Designing a nanobody against the flagellar protein FliL

The target was the flagellar protein FliL: MLNITSLKTLLTAILLLSALQSGSALANSGGKEANAGTPTAVLEPFTVNLSSFDRYLQINITLQVASVEAADKIKLYMPVVRHSMIMLLSGKESAQIQNSEGKHALIDEIKERLNGVLGLKEHDGVTDVFFVNFVIQ

The starting nanobody, numbered sequentially along its chain, was: EVQLVESGGGLVQPGGSLRLSCAASGGTISTYTIGWFRQAPGKEREFVAAIKVAIGSTAYADSVKGRFTISADNSKNTAYLQMNSLKPEDTAVYYCAKIEAGVPNDWGQGTLVTVSS

Predicted complex (target, then binder):
Amino acid sequence: MLNITSLKTLLTAILLLSALQSGSALANSGGKEANAGTPTAVLEPFTVNLSSFDRYLQINITLQVASVEAADKIKLYMPVVRHSMIMLLSGKESAQIQNSEGKHALIDEIKERLNGVLGLKEHDGVTDVFFVNFVIQ
Amino acid sequence: EVQLVESGGGLVQPGGSLRLSCAASGGTISTYTIGWFRQAPGKEREFVAAIKVAIGSTAYADSVKGRFTISADNSKNTAYLQMNSLKPEDTAVYYCAKIEAGVPNDWGQGTLVTVSS
């Protein structure tokens, strides 16, 4: 005979064991849970005219951030983040951003600009930039 | 130029698990950033996870964080994506790529993952 009370007790015990394991990891300086990777923040695609009148850039950006708090701040300040990105990107020439050195410089500029907007230091804010799509036409 | 080959895709029930492999040849992954991306039918390709192999630093999309784990094995020159608690929304062709200066390139041919009930 299946006992509904016993089933509920078993499910409750499983949840408590999971919580105790998580709590133990936190009590043990928490380093193991911190190694689960960092979050990302996705920006809606950009299409901007480059400083050369006949060229434009289409990019999809995913930001790697140091913490959930940084990701939440990006979401909260999204209008300012997007404005800052448009101003930064529209000031570029296609030649500046086509090669690897130009893209590395662009990543550094994006990190500096967005961390400045967020009031964060680099290692506490935006730590890297992924260009999921990067097309100059 | 590195060549990347994905494997490990297949048909799986919701709640199931798969491990994808991204085997590299023509280059050594130990200094690379390797990314996993996916594209569902009729949708744009999206970021899933990335690993900076040299330092073990990882990043995840919100939709997969806590369920997917990216890793690398330098001795096998291979990156992995462990996919747990799979959902129908995870159905897509999965691609690995070398990310250089933030841009994914050297794409593999992709491996299909179908999660269906």

Every structure and outcome here reflects a computational prediction, not a laboratory measurement.

Ala59 to His with Val103 to Ile in the binder greatly weakened predicted binding. Ala59, in CDR2, had rested against the target's Gln64, and Val103, in CDR3, against its Lys103, Phe131 and Phe134. The variant could not be placed reliably on FliL. Both new side chains were larger, so crowding was plausible, but neither could be singled out.

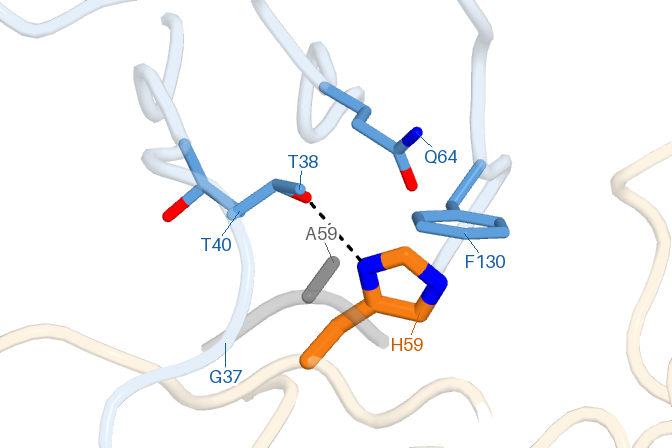
Ala59 to His near the target's Thr38, Gln64 and Phe130, with the old side chain gray, the new one orange and target residues blue. These views use one predicted model apiece and draw its polar contacts as dashes; the text goes by what most predictions agree on, which may be fewer bonds.

The model suggested that Thr58 to Asn with Val103 to Glu left affinity higher than before. In CDR2, Asn58 kept the hydrogen bonds that threonine had made with the target's Thr38. Glu103 gave up the two phenylalanine contacts but formed a salt bridge with the target's Lys103. That charge pairing was a plausible source of the gain, though the mutations were not tested separately. Both were carried forward in the new running best.

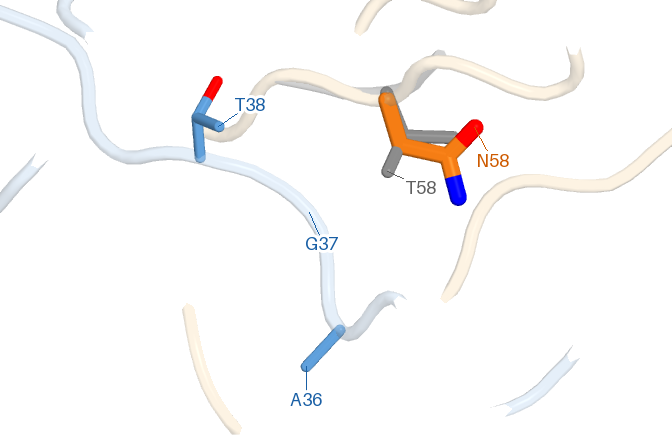
Thr58 to Asn beside the target's Ala36, Gly37 and Thr38.

Engineered into the running best, Ala59 to Leu sharply loosened predicted binding. The alanine had touched the target's Gln64, whereas the leucine design had no dependable docking position. This mutation stood alone, suggesting that a bulky, branched side chain fitted poorly there.

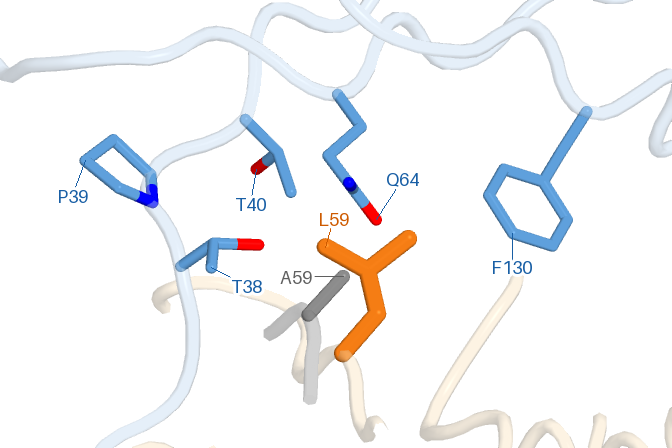
Ala59 to Leu near the target's Thr40, Gln64 and Phe130.

For the Ala59 to Asn variant, predicted affinity fell far below that of the running best. An amide could in principle have hydrogen-bonded with the target's Gln64, but no credible complex emerged. With polar and hydrophobic replacements both faring badly, shape seemed to matter more than polarity.

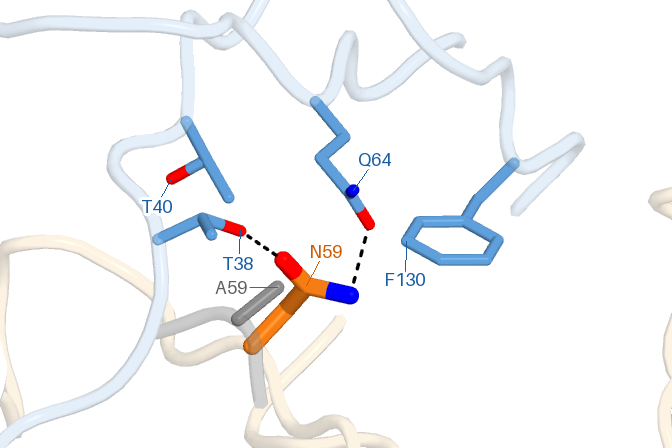
Ala59 to Asn with the target's Thr38, Thr40, Gln64 and Phe130.

Ala50 to Leu together with Ala59 to Gln greatly reduced expected affinity. These CDR2 alanines had lain against the target's Phe130 and Gln64, respectively, and enlarging both left the binding arrangement uncertain. The earlier results cast suspicion on position 59, but Leu50 could also have contributed.

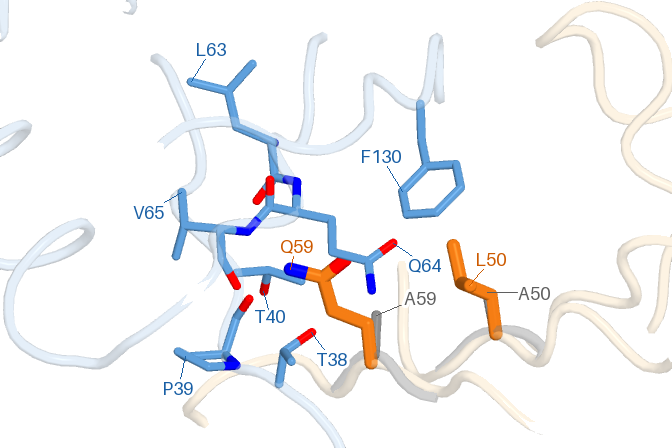
Ala59 to Gln and Ala50 to Leu near the target's Gln64 and Phe130, with the variant laid onto the earlier design's pose.

The prediction for Ala50 to Lys pointed to much poorer binding. The lysine kept alanine's contact with the target's Phe130 and added a hydrogen bond to Gln64 and a salt bridge with Asp128, while the binder's framework Phe47 lost touch with the target's Thr62. These changes did not readily explain so large a drop. One possibility was the cost of burying a charge near the binder's Lys52, which already paired with Asp128.

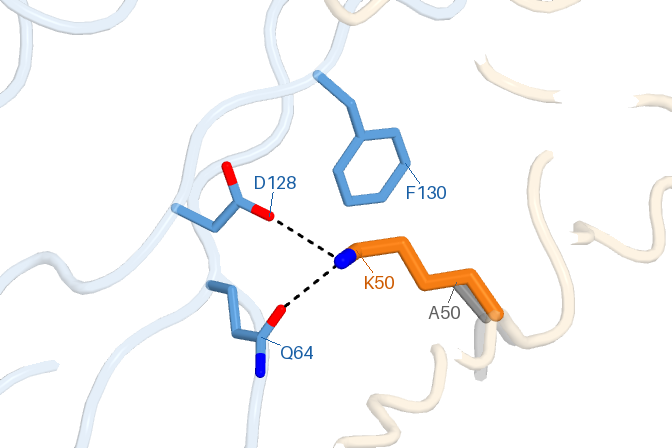
Ala50 to Lys with the target's Gln64, Asp128 and Phe130.

Ala59 to Gly with Glu103 to Gly in the binder severely weakened modelled binding. The mutations removed the side chains that had met the target's Gln64 and Lys103, and the nanobody found no convincing position. Glycine also makes a backbone more flexible, so lost contacts, lost rigidity or both could have been responsible.

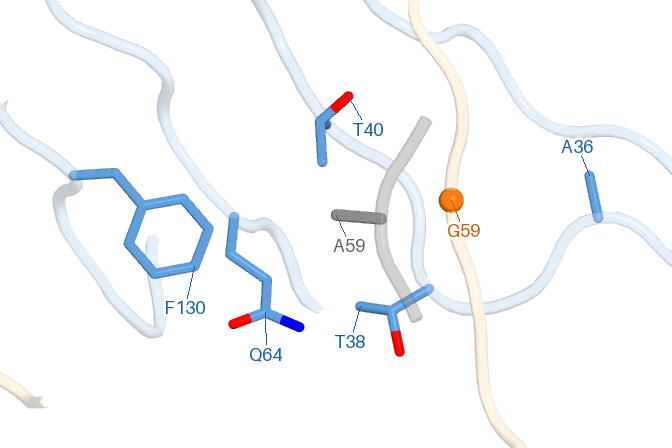
Ala59 to Gly near the target's Thr38, Thr40, Gln64 and Phe130.

The model suggested that Ile99 to Val left affinity about where it was. This CDR3 residue leaned on the target's Phe130 before and after, so the slightly shorter hydrophobic side chain apparently sufficed. With no clear gain, the running best kept Ile99.

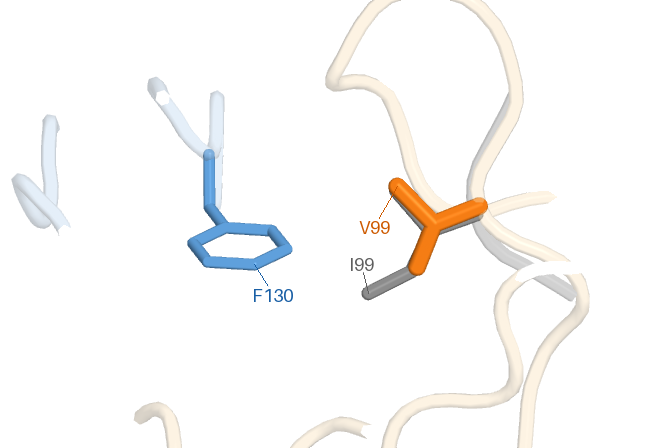
Ile99 to Val against the target's Phe130.

Introduced into the running best, Lys52 to Leu and Gly102 to Trp drastically loosened predicted binding. Lys52, in CDR2, had made a hydrogen bond to the target's Gln64 and a salt bridge with Asp128, neither possible for a leucine side chain. Gly102, in CDR3, had bonded backbone to backbone with the target's Phe131. No trustworthy complex was obtained, and either mutation could have been the cause.

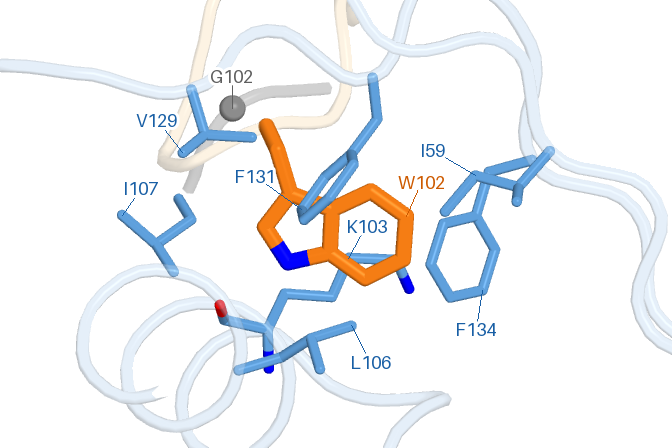
Gly102 to Trp near the target's Lys103, Ile107, Phe131 and Phe134, with the variant laid onto the earlier design's pose.

For the Ala101 to Ile variant, computed affinity dropped steeply relative to the running best. This CDR3 alanine had nestled against Ser100, Lys103 and His104 on a target helix. With isoleucine the docking became unreliable, suggesting too little room for a larger, branched group.

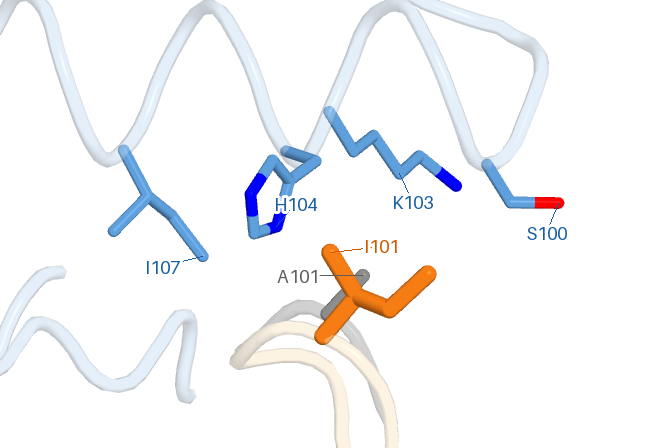
Ala101 to Ile beside the target's Ser100, Lys103, His104 and Ile107.

Ala59 to Pro improved predicted affinity. Proline kept the contact with the target's Gln64 and also reached Phe130. Nearby, the binder's Ser57 gained a hydrogen bond to Gln64, while Ala50 lost contact with Phe130 and Asn58 kept only its backbone-to-backbone bond with Thr38. Proline's compact ring restrains the backbone, and it may have added contact without projecting as leucine or asparagine would. This design became the running best, carrying Asn58, Pro59 and Glu103.

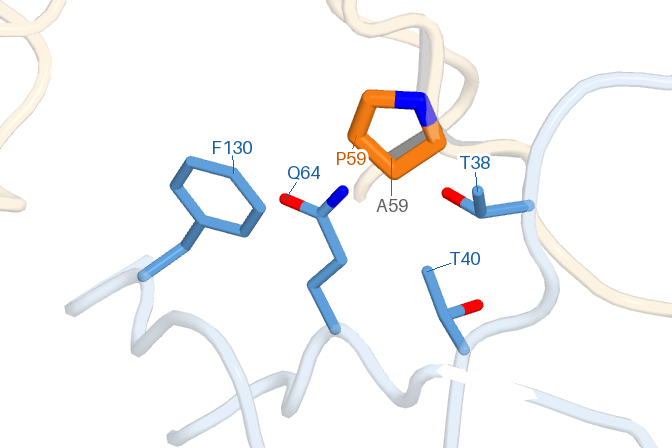
Ala59 to Pro with the target's Thr38, Thr40, Gln64 and Phe130.

Modelling Gly102 to Trp alone suggested far poorer binding. Tryptophan touched the target's Ser100, Lys103, His104 and Phe131, but the backbone hydrogen bond to Phe131 disappeared and the nanobody shifted. Although the binder's Arg45 now reached the target's Val132, its Ala101 left Ser100 and His104, and its framework Tyr60 lost the backbone pairing with Thr40. The large ring seemed to win its contacts by displacing the rest of the interface.

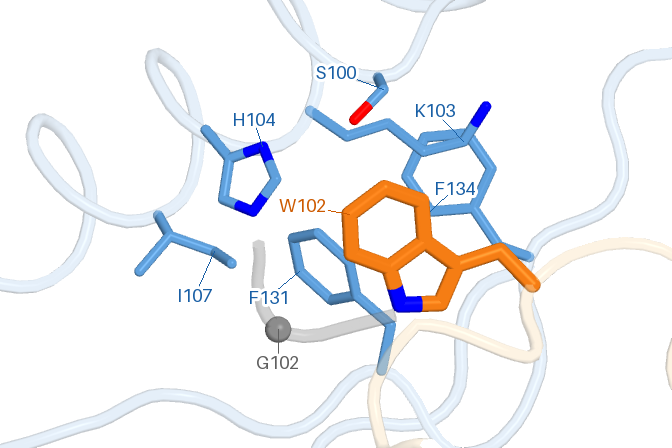
Gly102 to Trp among the target's Ser100, Lys103, His104 and Phe131, with the old binder laid onto the new pose.

Asn58 to Thr with Glu103 to Val in the binder left predicted binding essentially as it was. Both restored starting residues. Thr58 kept the backbone pairing with the target's Thr38 and added a hydrogen bond to the backbone of Gly37. Val103 gave up the salt bridge but touched the target's Lys103 and Phe131. With Pro59 present, the earlier pair of mutations evidently offered little advantage, so the salt bridge did not appear essential. The running best retained Asn58 and Glu103.

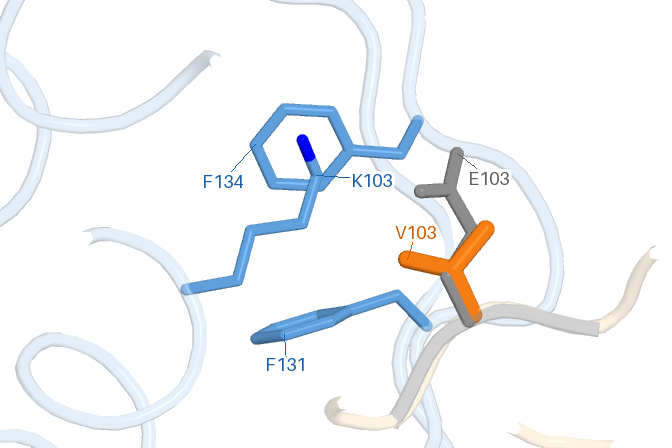
Glu103 to Val with the target's Lys103, Phe131 and Phe134.

The model suggested that Gly102 to Trp with Pro104 to Leu left affinity much lower than before. In CDR3, Gly102 had paired with the backbone of the target's Phe131, while Pro104 had only grazed Phe131 and Val132. The variant's placement was unresolved. Trp102 had already fared badly alone, so the result said little about Leu104 beyond its failure to compensate.

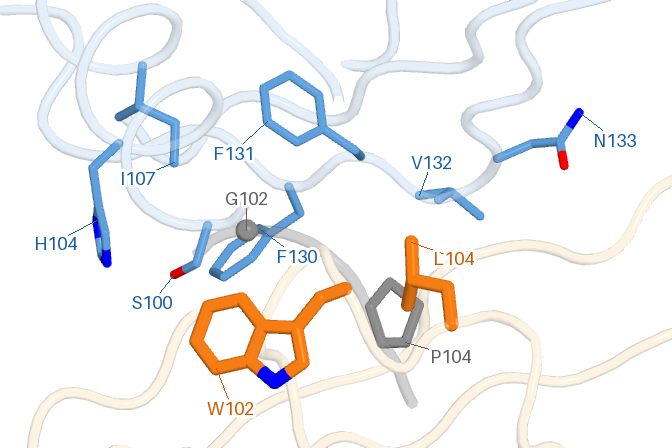
Gly102 to Trp and Pro104 to Leu near the target's His104, Phe131 and Val132, with the variant laid onto the earlier design's pose.

Built into the running best, Glu103 to Tyr loosened predicted binding. Tyrosine traded the salt bridge for a hydrogen bond to the backbone of the target's Lys103, and lay against that residue, Ile107, Phe131 and Phe134. The binder's Arg45 and Pro104 gained contacts with Val132 and Phe131, respectively, but its Tyr60 lost the backbone pairing with Thr40 and its Ala101 left Ser100. Since uncharged valine had been tolerated alongside Thr58, the ring's bulk seemed a likelier cause than the missing charge.

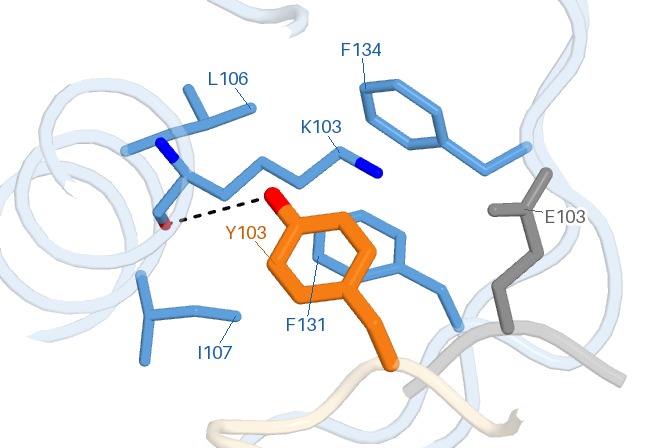
Glu103 to Tyr among the target's Lys103, Ile107, Phe131 and Phe134.

For the Ala101 to Leu variant, expected affinity fell relative to the running best. Leucine touched the target's Ser100 and His104 as alanine had, but the nanobody shifted, and the binder's Lys52 picked up a hydrogen bond to Gln64. The drop was milder than with isoleucine, tested in an earlier design, yet both suggested limited space against the helix.

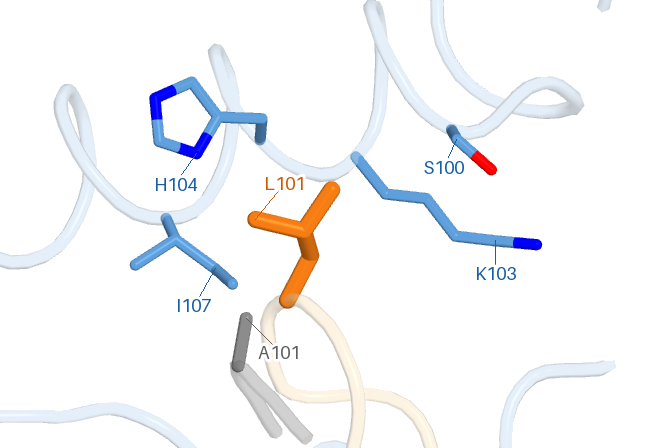
Ala101 to Leu beside the target's Ser100, Lys103, His104 and Ile107.

The best design overall combined Thr58 to Asn, Ala59 to Pro and Val103 to Glu. It had a confidently modelled interface and was predicted to bind far better than the starting nanobody.

Its sequence was: EVQLVESGGGLVQPGGSLRLSCAASGGTISTYTIGWFRQAPGKEREFVAAIKVAIGSNPYADSVKGRFTISADNSKNTAYLQMNSLKPEDTAVYYCAKIEAGEPNDWGQGTLVTVSS

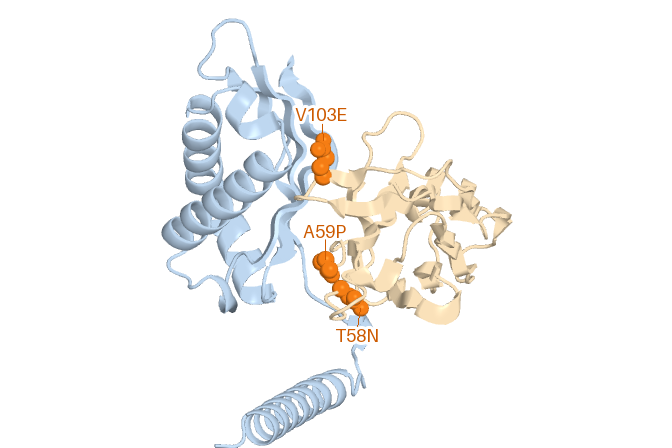
The whole final complex, with FliL pale blue, the nanobody pale orange and the side chains that differ from the start as orange spheres.

Overall, the predictions favored a binder that kept its backbone close to FliL. The binder's Asn58 and Tyr60 paired with the backbone of the target's Thr38 and Thr40, and its Gly102 with that of Phe131. Around the target's Phe130, the favored side chains were hydrophobic: Phe47, Pro59, and isoleucine or valine at position 99. The binder's Phe37 covered the target's Val132, while its Glu44, Lys52 and Ser57 supplied polar partners for Asn60, Asp128 and Gln64, respectively. Of these, only Lys52 was mutated, and never alone.

The predictions also favored small or compact residues at the binder's close approaches: alanine at 50 and 101, proline over alanine at 59, and glycine at 102. Facing the target's Lys103, either glutamate or valine served at binder position 103, alongside asparagine or threonine at 58, respectively. The residues to avoid were lysine at 50, leucine or asparagine at 59, isoleucine or leucine at 101, tryptophan at 102 and tyrosine at 103. Several of these made extra contacts yet lowered predicted affinity, so preserving the overall fit appeared to matter more than touching more of the target.